# Minibinder substitutions against a Lachnospiraceae protein

The target is a large polyvalent protein-associated domain-containing protein from Lachnospiraceae, possibly a single domain of it.

Target sequence: METTVFLEALEKIMSERYSSRLYHIGGYQEAAVCIQSSSNGWIVYNGERGNRYNEVKCDTILKACLEFIRKMTHRVEDISAMEKELLLLVTKVA

Starting binder: MSKKEKREKIKKFIAPILDFLELVAEATGDPVFYNLYFMFGTLYYFTSQGKEVEEQLEKAIPRLKEALEEYEREFGKGALKKFKLQ

Here is the predicted structure of the unmutated complex.
């Protein structure tokens, strides 16, 4: 329930800003920033030639979404805007 | 070397790579170059936050070199020269 809300919010944020070829929510995609569940929570990484680069392990979906945003841009203004939109979207469901 | 000096050296190393990758990615539309741009961008951001990125950088640099070689094999030697000013 809570996980679905976060992933749907993340998808909305990313689809507004990036081609779907550049990110993937729910598993590995070649040449993309990826987020997926793992046995200990969540992993976020850059997929390249079947490998995972800059992999970050997160114990909550919130932390994973924040790390995903920070992989899609290094510009502080972009990070701040997307983090604010994420929080707005997920709190609206309550 | 102090931690501050190391961070500045790493940022100075990554910054031109980011500029180059942004130009190549935008000109080609190739998700490989966008993804590399994101990878090095993340390392730049982490370094600015005081995180050590040497391990990730050691993995990313060979992948970048490989991608550039693949591009030149497809489009010819010198195909990347237009993205480098002097």
């Amino acid at each position: 329930m809570e996980t679905t809300v976060f992933l749907e919010a993340l998808e909305k944020i990313m689809s507004e800003r990036y081609s779907s070829r550049l990110y993937h929510i729910g598993g590995y995609q070649e040449a993309a920033v990826c987020i997926q569940s793992s046995s200990n929570g969540w992993i976020v990484y850059n997929g390249e030639r079947g490998n995972r680069y800059n992999e970050v392990k997160c114990d909550t979906i919130l932390k994973a979404c924040l790390e995903f945003i920070r992989k899609m841009t290094h510009r502080v203004e972009d990070i701040s805007a997307m983090e604010k939109e994420l929080l707005l979207l997920v709190t609206k469901v309550a | 070397m102090s931690k501050k000096e190391k961070r500045e050296k790493i940022k100075k190393f990554i910054a031109p790579i980011l500029d180059f990758l942004e130009l190549v990615a935008e000109a080609t539309g190739d998700p490989v170059f966008y993804n590399l741009y994101f990878m090095f961008g993340t390392l730049y951001y982490f370094t600015s936050q005081g995180k050590e990125v040497e391990e990730q950088l050691e993995k990313a640099i060979p992948r970048l070199k490989e991608a550039l070689e693949e591009y030149e094999r497809e489009f010819g030697k010198g195909a990347l020269k237009k993205f480098k000013l002097q």

All structures and outcomes here are computed, not measured, with each effect drawn from comparing predicted interfaces.

## 1. p.Gln56Asn/p.Glu70Gln

In binder helix 3, Gln56 rests against target Asn54, and Glu70 forms a salt bridge with target Arg49. Predicted binding with these substitutions roughly holds, and the starting design remains the current lead. Both new side chains only graze their partners, suggesting that neither contact is essential here.

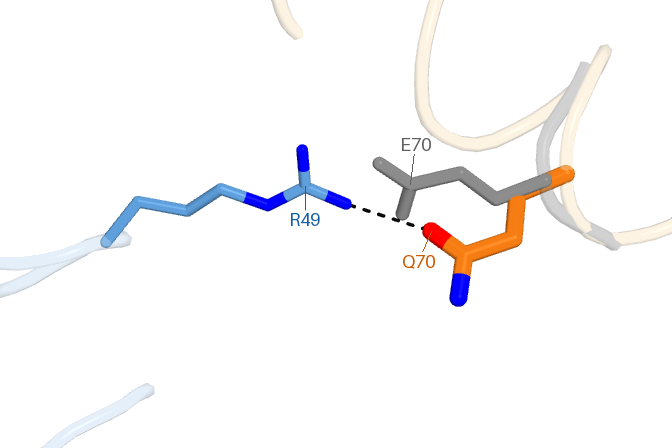
Binder p.Glu70Gln beside target Arg49, with the old side chain gray, the new one orange and target residues blue. Only one of the repeated predictions is pictured each time, with dashes for its possible hydrogen bonds; the text goes by what most predictions agree on, which may be fewer bonds.

## 2. p.Leu18Gln/p.Glu66Ala

Binder Leu18, in helix 1, leans on target His74, while Glu66, in helix 3, pairs with target Arg49. With both substitutions in place, the binder is predicted to fall far short of the current lead. No reliable pose emerges, so the costs of losing a hydrophobic contact and a charge cannot be separated.

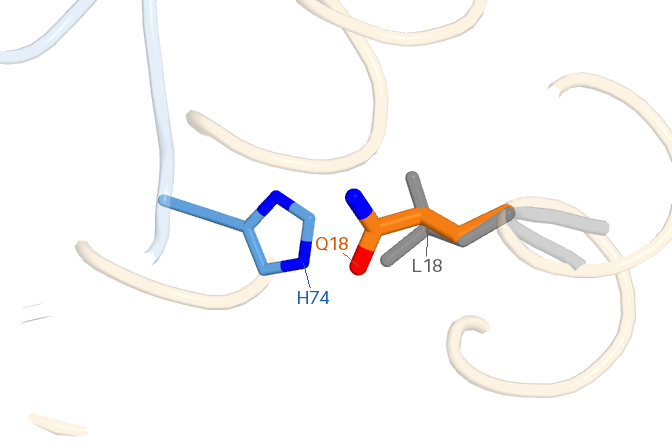
Binder p.Leu18Gln near target His74, overlaid on the earlier pose.

## 3. p.Glu22Arg/p.Asn35Thr

Binder Glu22, in helix 1, pairs with target Arg75. In binder helix 2, Asn35 sits against target Ala31 and Ala32 and hydrogen-bonds to target Asn46 and the Gly47 backbone. If both change, binding is expected to be far poorer. The pose is uncertain, but arginine could repel target Arg75, and threonine may not reach asparagine's partners.

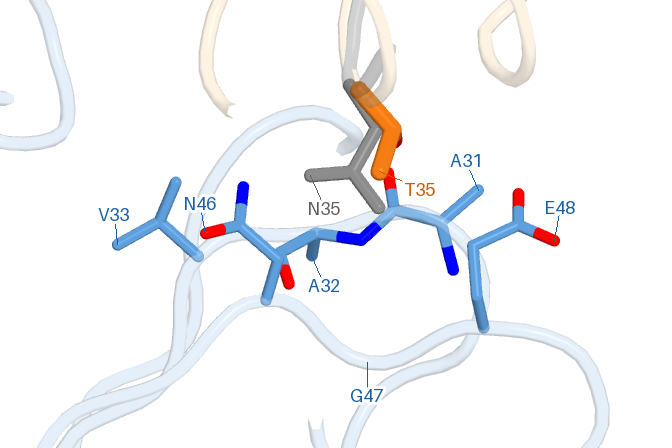
Binder p.Asn35Thr near target Ala31, Asn46 and Gly47, overlaid on the earlier pose.

## 4. p.Arg63Lys/p.Glu66Tyr

Binder Arg63, in helix 3, lies against target Glu48, Arg49 and Tyr53, forming a salt bridge with Glu48. Binder Glu66 pairs with that same Arg49. The computed result for this candidate is a large loss in binding, with no dependable pose. Lysine keeps the charge, so arginine's flat guanidinium group may matter, although the added tyrosine could also be responsible.

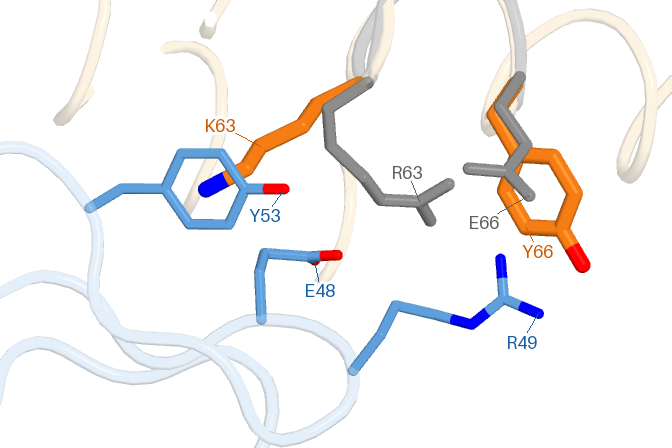
Binder p.Arg63Lys/p.Glu66Tyr near target Glu48, Arg49 and Tyr53, overlaid on the earlier pose.

## 5. p.Tyr34Gly/p.Gly41Leu

Consider two substitutions in binder helix 2, where Tyr34 contacts target Leu22 and Gly41 skims target His74. They badly hurt predicted binding. Gly34 keeps little contact, while Leu41 presses against target Met72, Thr73 and His74. The pose shifts, and binder Asn35 loses its hydrogen bond to target Asn46. Moving bulk along the helix probably unseats it.

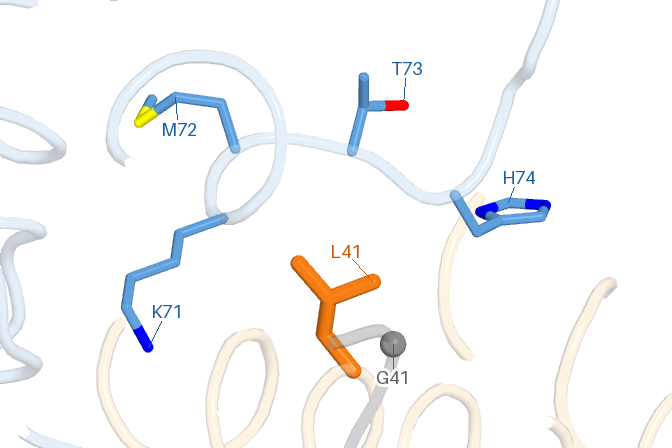
Binder p.Gly41Leu beside target Met72, Thr73 and His74.

## 6. p.Tyr44Lys/p.Arg63Ser

Binder Tyr44, in helix 2, brushes target His74, and Arg63 spans target Glu48, Arg49 and Tyr53. Modelled binding with this pair worsens sharply. Lys44 finds no lasting partner, Ser63 retains only target Tyr53, and binder Leu18 and Tyr45 lose their packing against target His74. The missing salt bridge to target Glu48 plausibly contributes.

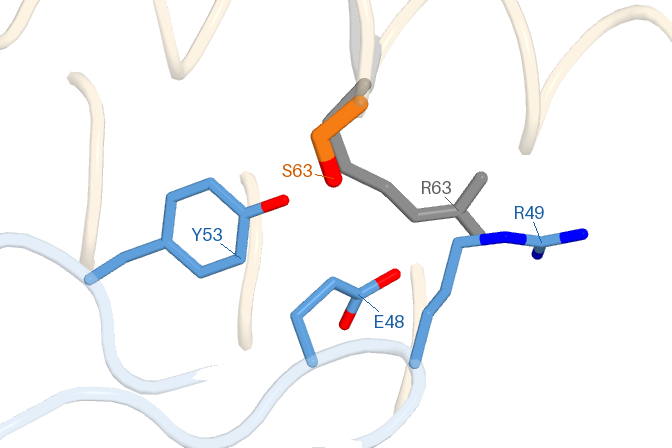
Binder p.Arg63Ser beside target Glu48, Arg49 and Tyr53.

## 7. p.Tyr34Phe/p.Arg63Ile

Binder Tyr34 meets target Leu22, and Arg63 pairs with target Glu48. With both replaced, the binder is predicted to underperform the current lead by a wide margin. Its placement is unresolved. Phenylalanine removes only a hydroxyl, whereas isoleucine gives up charge and reach, making position 63 the likelier cause.

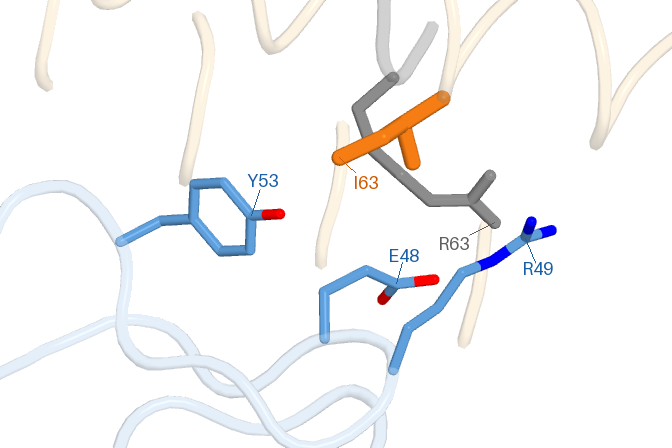
Binder p.Arg63Ile beside target Glu48, Arg49 and Tyr53.

## 8. p.Phe38Asn/p.Gln56Asn

Binder Phe38, in helix 2, nestles among target Leu22, Val33 and Met72, while Gln56 touches target Asn54. If both become asparagine, binding is expected to be much poorer. Asn38 keeps only target Met72, and Asn56 scarcely reaches target Asn54. In this background, thinning both contacts may leave too little packing.

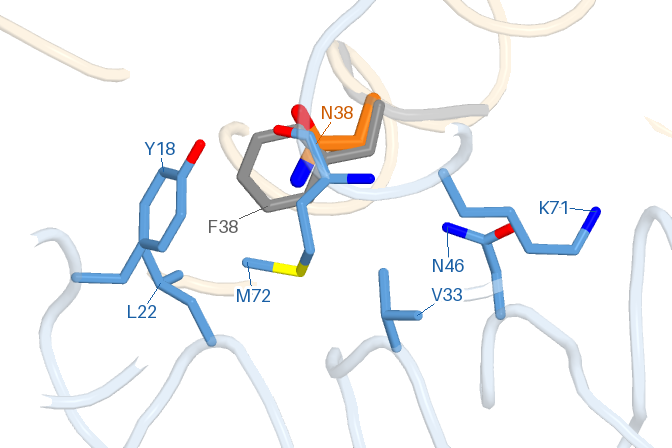
Binder p.Phe38Asn among target Leu22, Val33 and Met72.

## 9. p.Val32Thr/p.Ile61Val

Binder Val32, in helix 2, grazes target Ala31 and Glu48, while Ile61, in helix 3, has no persistent target contact. The computed result is a gain in binding, and this candidate becomes the current lead.

Neither position changes its contacts. Elsewhere, binder Asn35 gains a hydrogen bond to target Glu48, and binder Glu66 loses its salt bridge. Threonine may suit the polar surroundings, but the contacts do not clearly explain the gain.

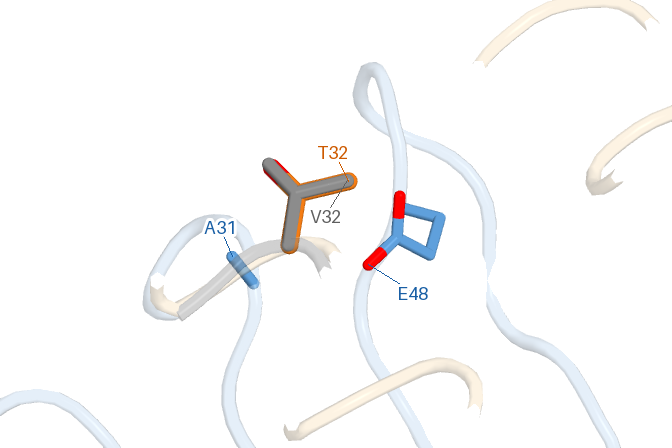
Binder p.Val32Thr beside target Ala31 and Glu48.

## 10. p.Phe38Asn/p.Phe46Trp

Take two phenylalanines in binder helix 2: Phe38 contacts target Leu22, Val33 and Met72, and Phe46 just reaches target Glu67. Replacing them helps predicted binding, so both substitutions join the current lead.

Asn38 again keeps only target Met72, but Trp46 settles against target Asn54 and Val56, and binder Met39 adds contact with target Glu48. The larger ring may outweigh the packing lost at position 38, though this pair alone cannot assign credit.

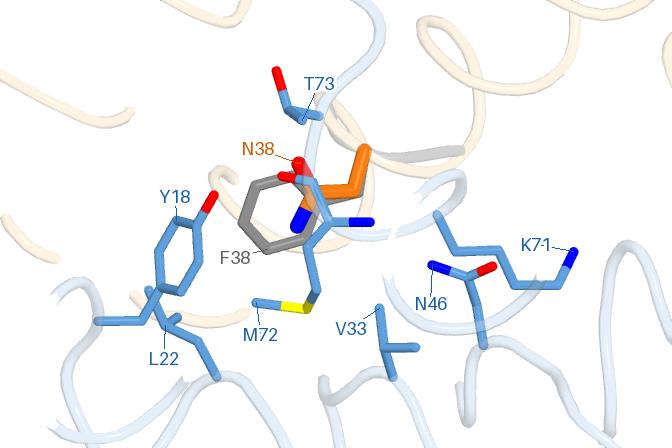
Binder p.Phe38Asn with target Leu22, Val33, Asn46 and Met72.

## 11. p.Asn38Asp/p.Glu70Gln

Binder Asn38 touches target Met72, and Glu70 pairs with target Arg49. Predicted binding with these substitutions worsens greatly, leaving no trustworthy pose. Since p.Glu70Gln is tolerated in candidate 1, suspicion falls on aspartate, whose charge would be costly to bury beside a hydrophobic patch.

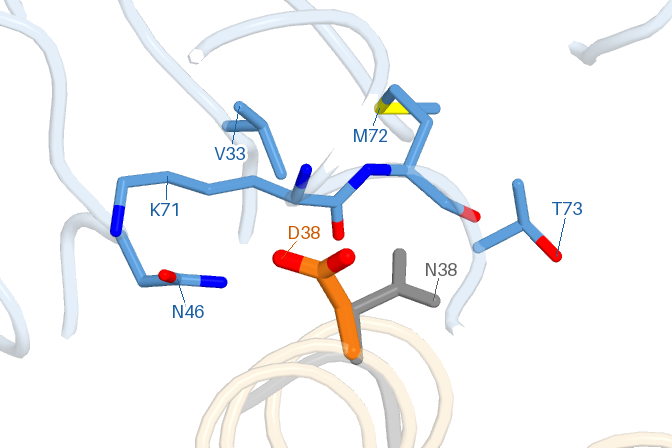
Binder p.Asn38Asp near target Val33 and Met72, overlaid on the earlier pose.

## 12. p.Trp46Arg/p.Lys59Tyr

Binder Trp46 covers target Asn54 and Val56, while Lys59, in helix 3, lies along target Tyr53. With both replaced, the binder is predicted to trail far behind the current lead. Tyr59 adds a hydrogen bond to target Glu48, but Arg46 approaches target Lys71, and binder Met39 and Leu43 lose contacts with target Asn54. Charge repulsion and lost ring packing are likely contributors.

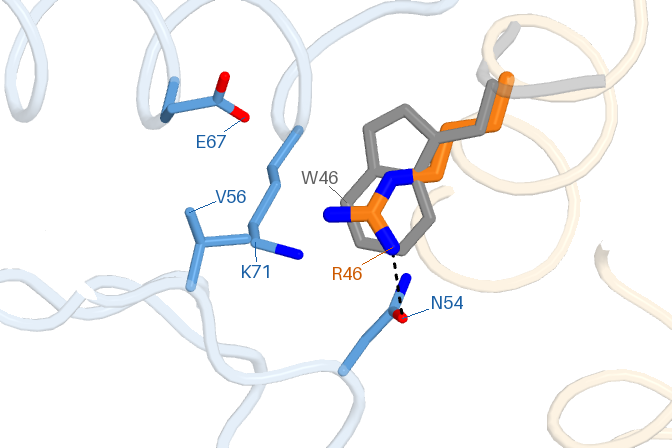
Binder p.Trp46Arg among target Asn54, Val56, Glu67 and Lys71.

## 13. p.Lys59Glu/p.Arg63Trp

Binder Lys59 and Arg63 both touch target Tyr53, and the arginine also pairs with target Glu48. If these substitutions are made, binding is expected to be far weaker. Both new residues still contact Tyr53 of the target, but the salt bridge is gone. Trading two positive charges for an acid and a ring probably suits target Glu48 poorly.

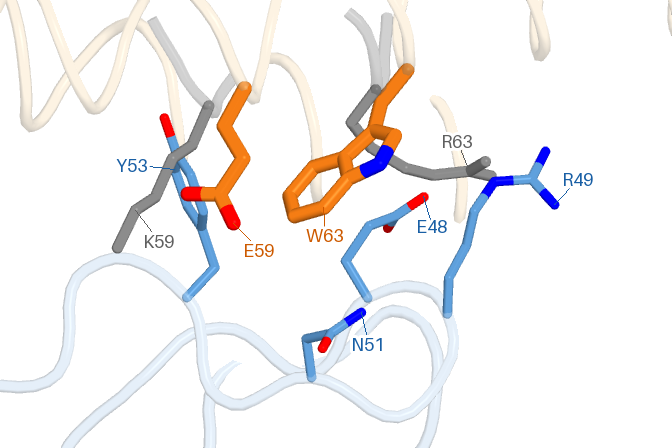
Binder p.Lys59Glu/p.Arg63Trp beside target Glu48, Arg49 and Tyr53.

## 14. p.Gly29Lys/p.Asn35His

Binder Gly29, in a loop, hydrogen-bonds through its backbone to target Arg21, while Asn35 bonds to target Asn46, Gly47 and Glu48. The computed result is a large loss in binding relative to the current lead. Lys29 makes no stable contact, and His35 keeps only the hydrogen bond to target Glu48. The ring may fit this network poorly, and the loop may need glycine's flexibility.

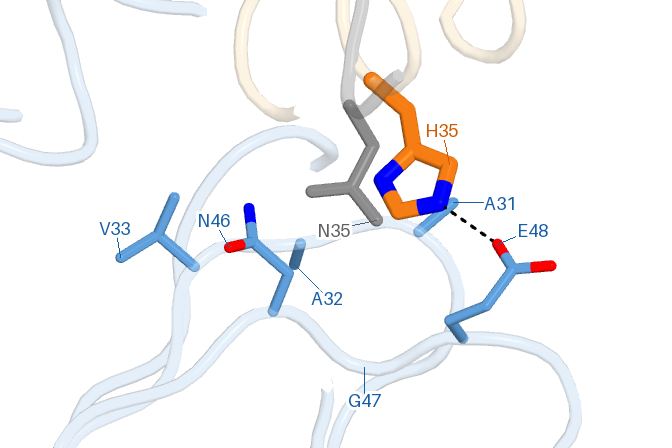
Binder p.Asn35His among target Ala31, Asn46, Gly47 and Glu48.

## 15. p.Asn35Ser/p.Lys59Trp

Consider binder Asn35, bonded to the target strand from Asn46 to Glu48, and Lys59, resting on target Tyr53. These substitutions severely hurt predicted binding. Ser35 retains only packing against target Ala31. Trp59 contacts target Glu48 and Tyr53, while binder Arg63 loses that tyrosine. Serine is probably too short for the network, and tryptophan may crowd its neighbor.

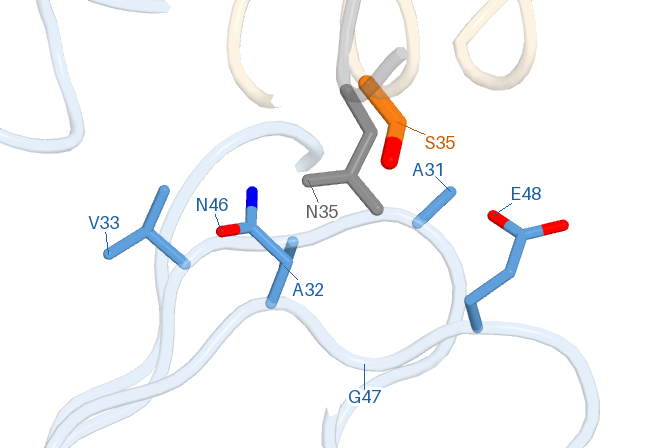
Binder p.Asn35Ser among target Ala31, Asn46, Gly47 and Glu48.

## 16. p.Asn38Phe/p.Glu74Ser

Binder Asn38 touches target Met72, while Glu74, in helix 3, has no regular target partner. With these substitutions in place, the binder is predicted to roughly match the current lead, which is retained. Phe38 regains target Leu22 and Val33, Ser74 stays unengaged, and binder Met39 loses target Glu48. This near tie suggests that Trp46 accounts for the gain in candidate 10.

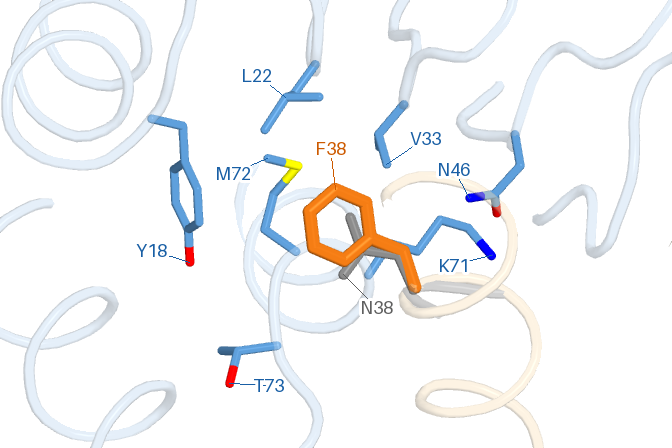
Binder p.Asn38Phe among target Leu22, Val33 and Met72.

## 17. p.Asn35Arg/p.Gln56Arg

Binder Asn35 hydrogen-bonds to target Asn46, Gly47 and Glu48, while Gln56 now only brushes target Asn54. If both become arginine, binding is expected to be far poorer. No credible pose is available to explain this, but arginine may be too long for the space around position 35.

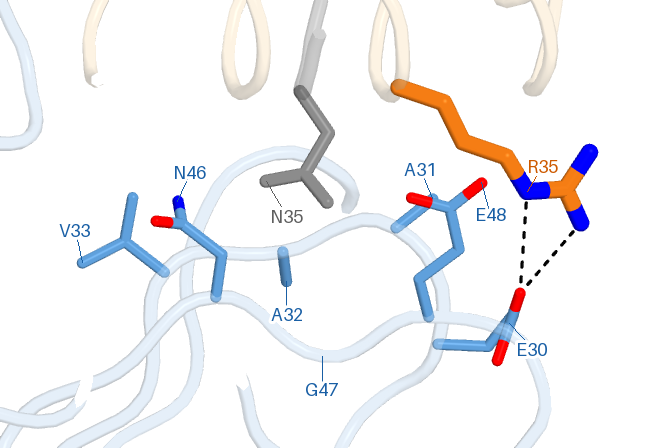
Binder p.Asn35Arg near target Glu30, Ala31, Asn46 and Glu48.

## Final design and target preferences

The best design overall is candidate 10, which carries p.Val32Thr/p.Phe38Asn/p.Phe46Trp/p.Ile61Val. It is predicted to bind better than the start, with a confidently modelled interface.

Final binder: MSKKEKREKIKKFIAPILDFLELVAEATGDPTFYNLYNMFGTLYYWTSQGKEVEEQLEKAVPRLKEALEEYEREFGKGALKKFKLQ

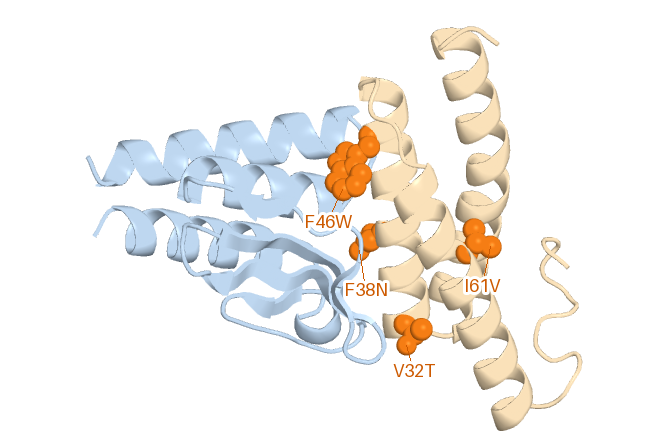
The final complex, with the target pale blue, the binder pale orange and side chains that differ from the start as orange spheres.

The predictions favor an interface centered on binder helix 2. Asparagine at position 35 offers a compact amide that bonds to target Asn46, Gly47 and Glu48. Tryptophan at 46 covers target Asn54 and Val56, with binder Met39 and Leu43 also engaging that asparagine. On helix 3, arginine at 63 combines a salt bridge to target Glu48 with packing against target Tyr53, supported by binder Lys59. Every candidate replacing binder Tyr34, Asn35, Lys59 or Arg63 fares much worse, although each carries a second substitution.

Binder position 38 accepts phenylalanine or asparagine in the final background, and Thr32 and Val61 are favored as a pair. The predictions argue against an acid at 38, a positive charge at 46 near target Lys71, and shifting bulk from 34 to 41. New contacts do not appear to compensate for disrupting the hydrogen bonds and packing around target Asn46, Glu48, Tyr53 and Asn54.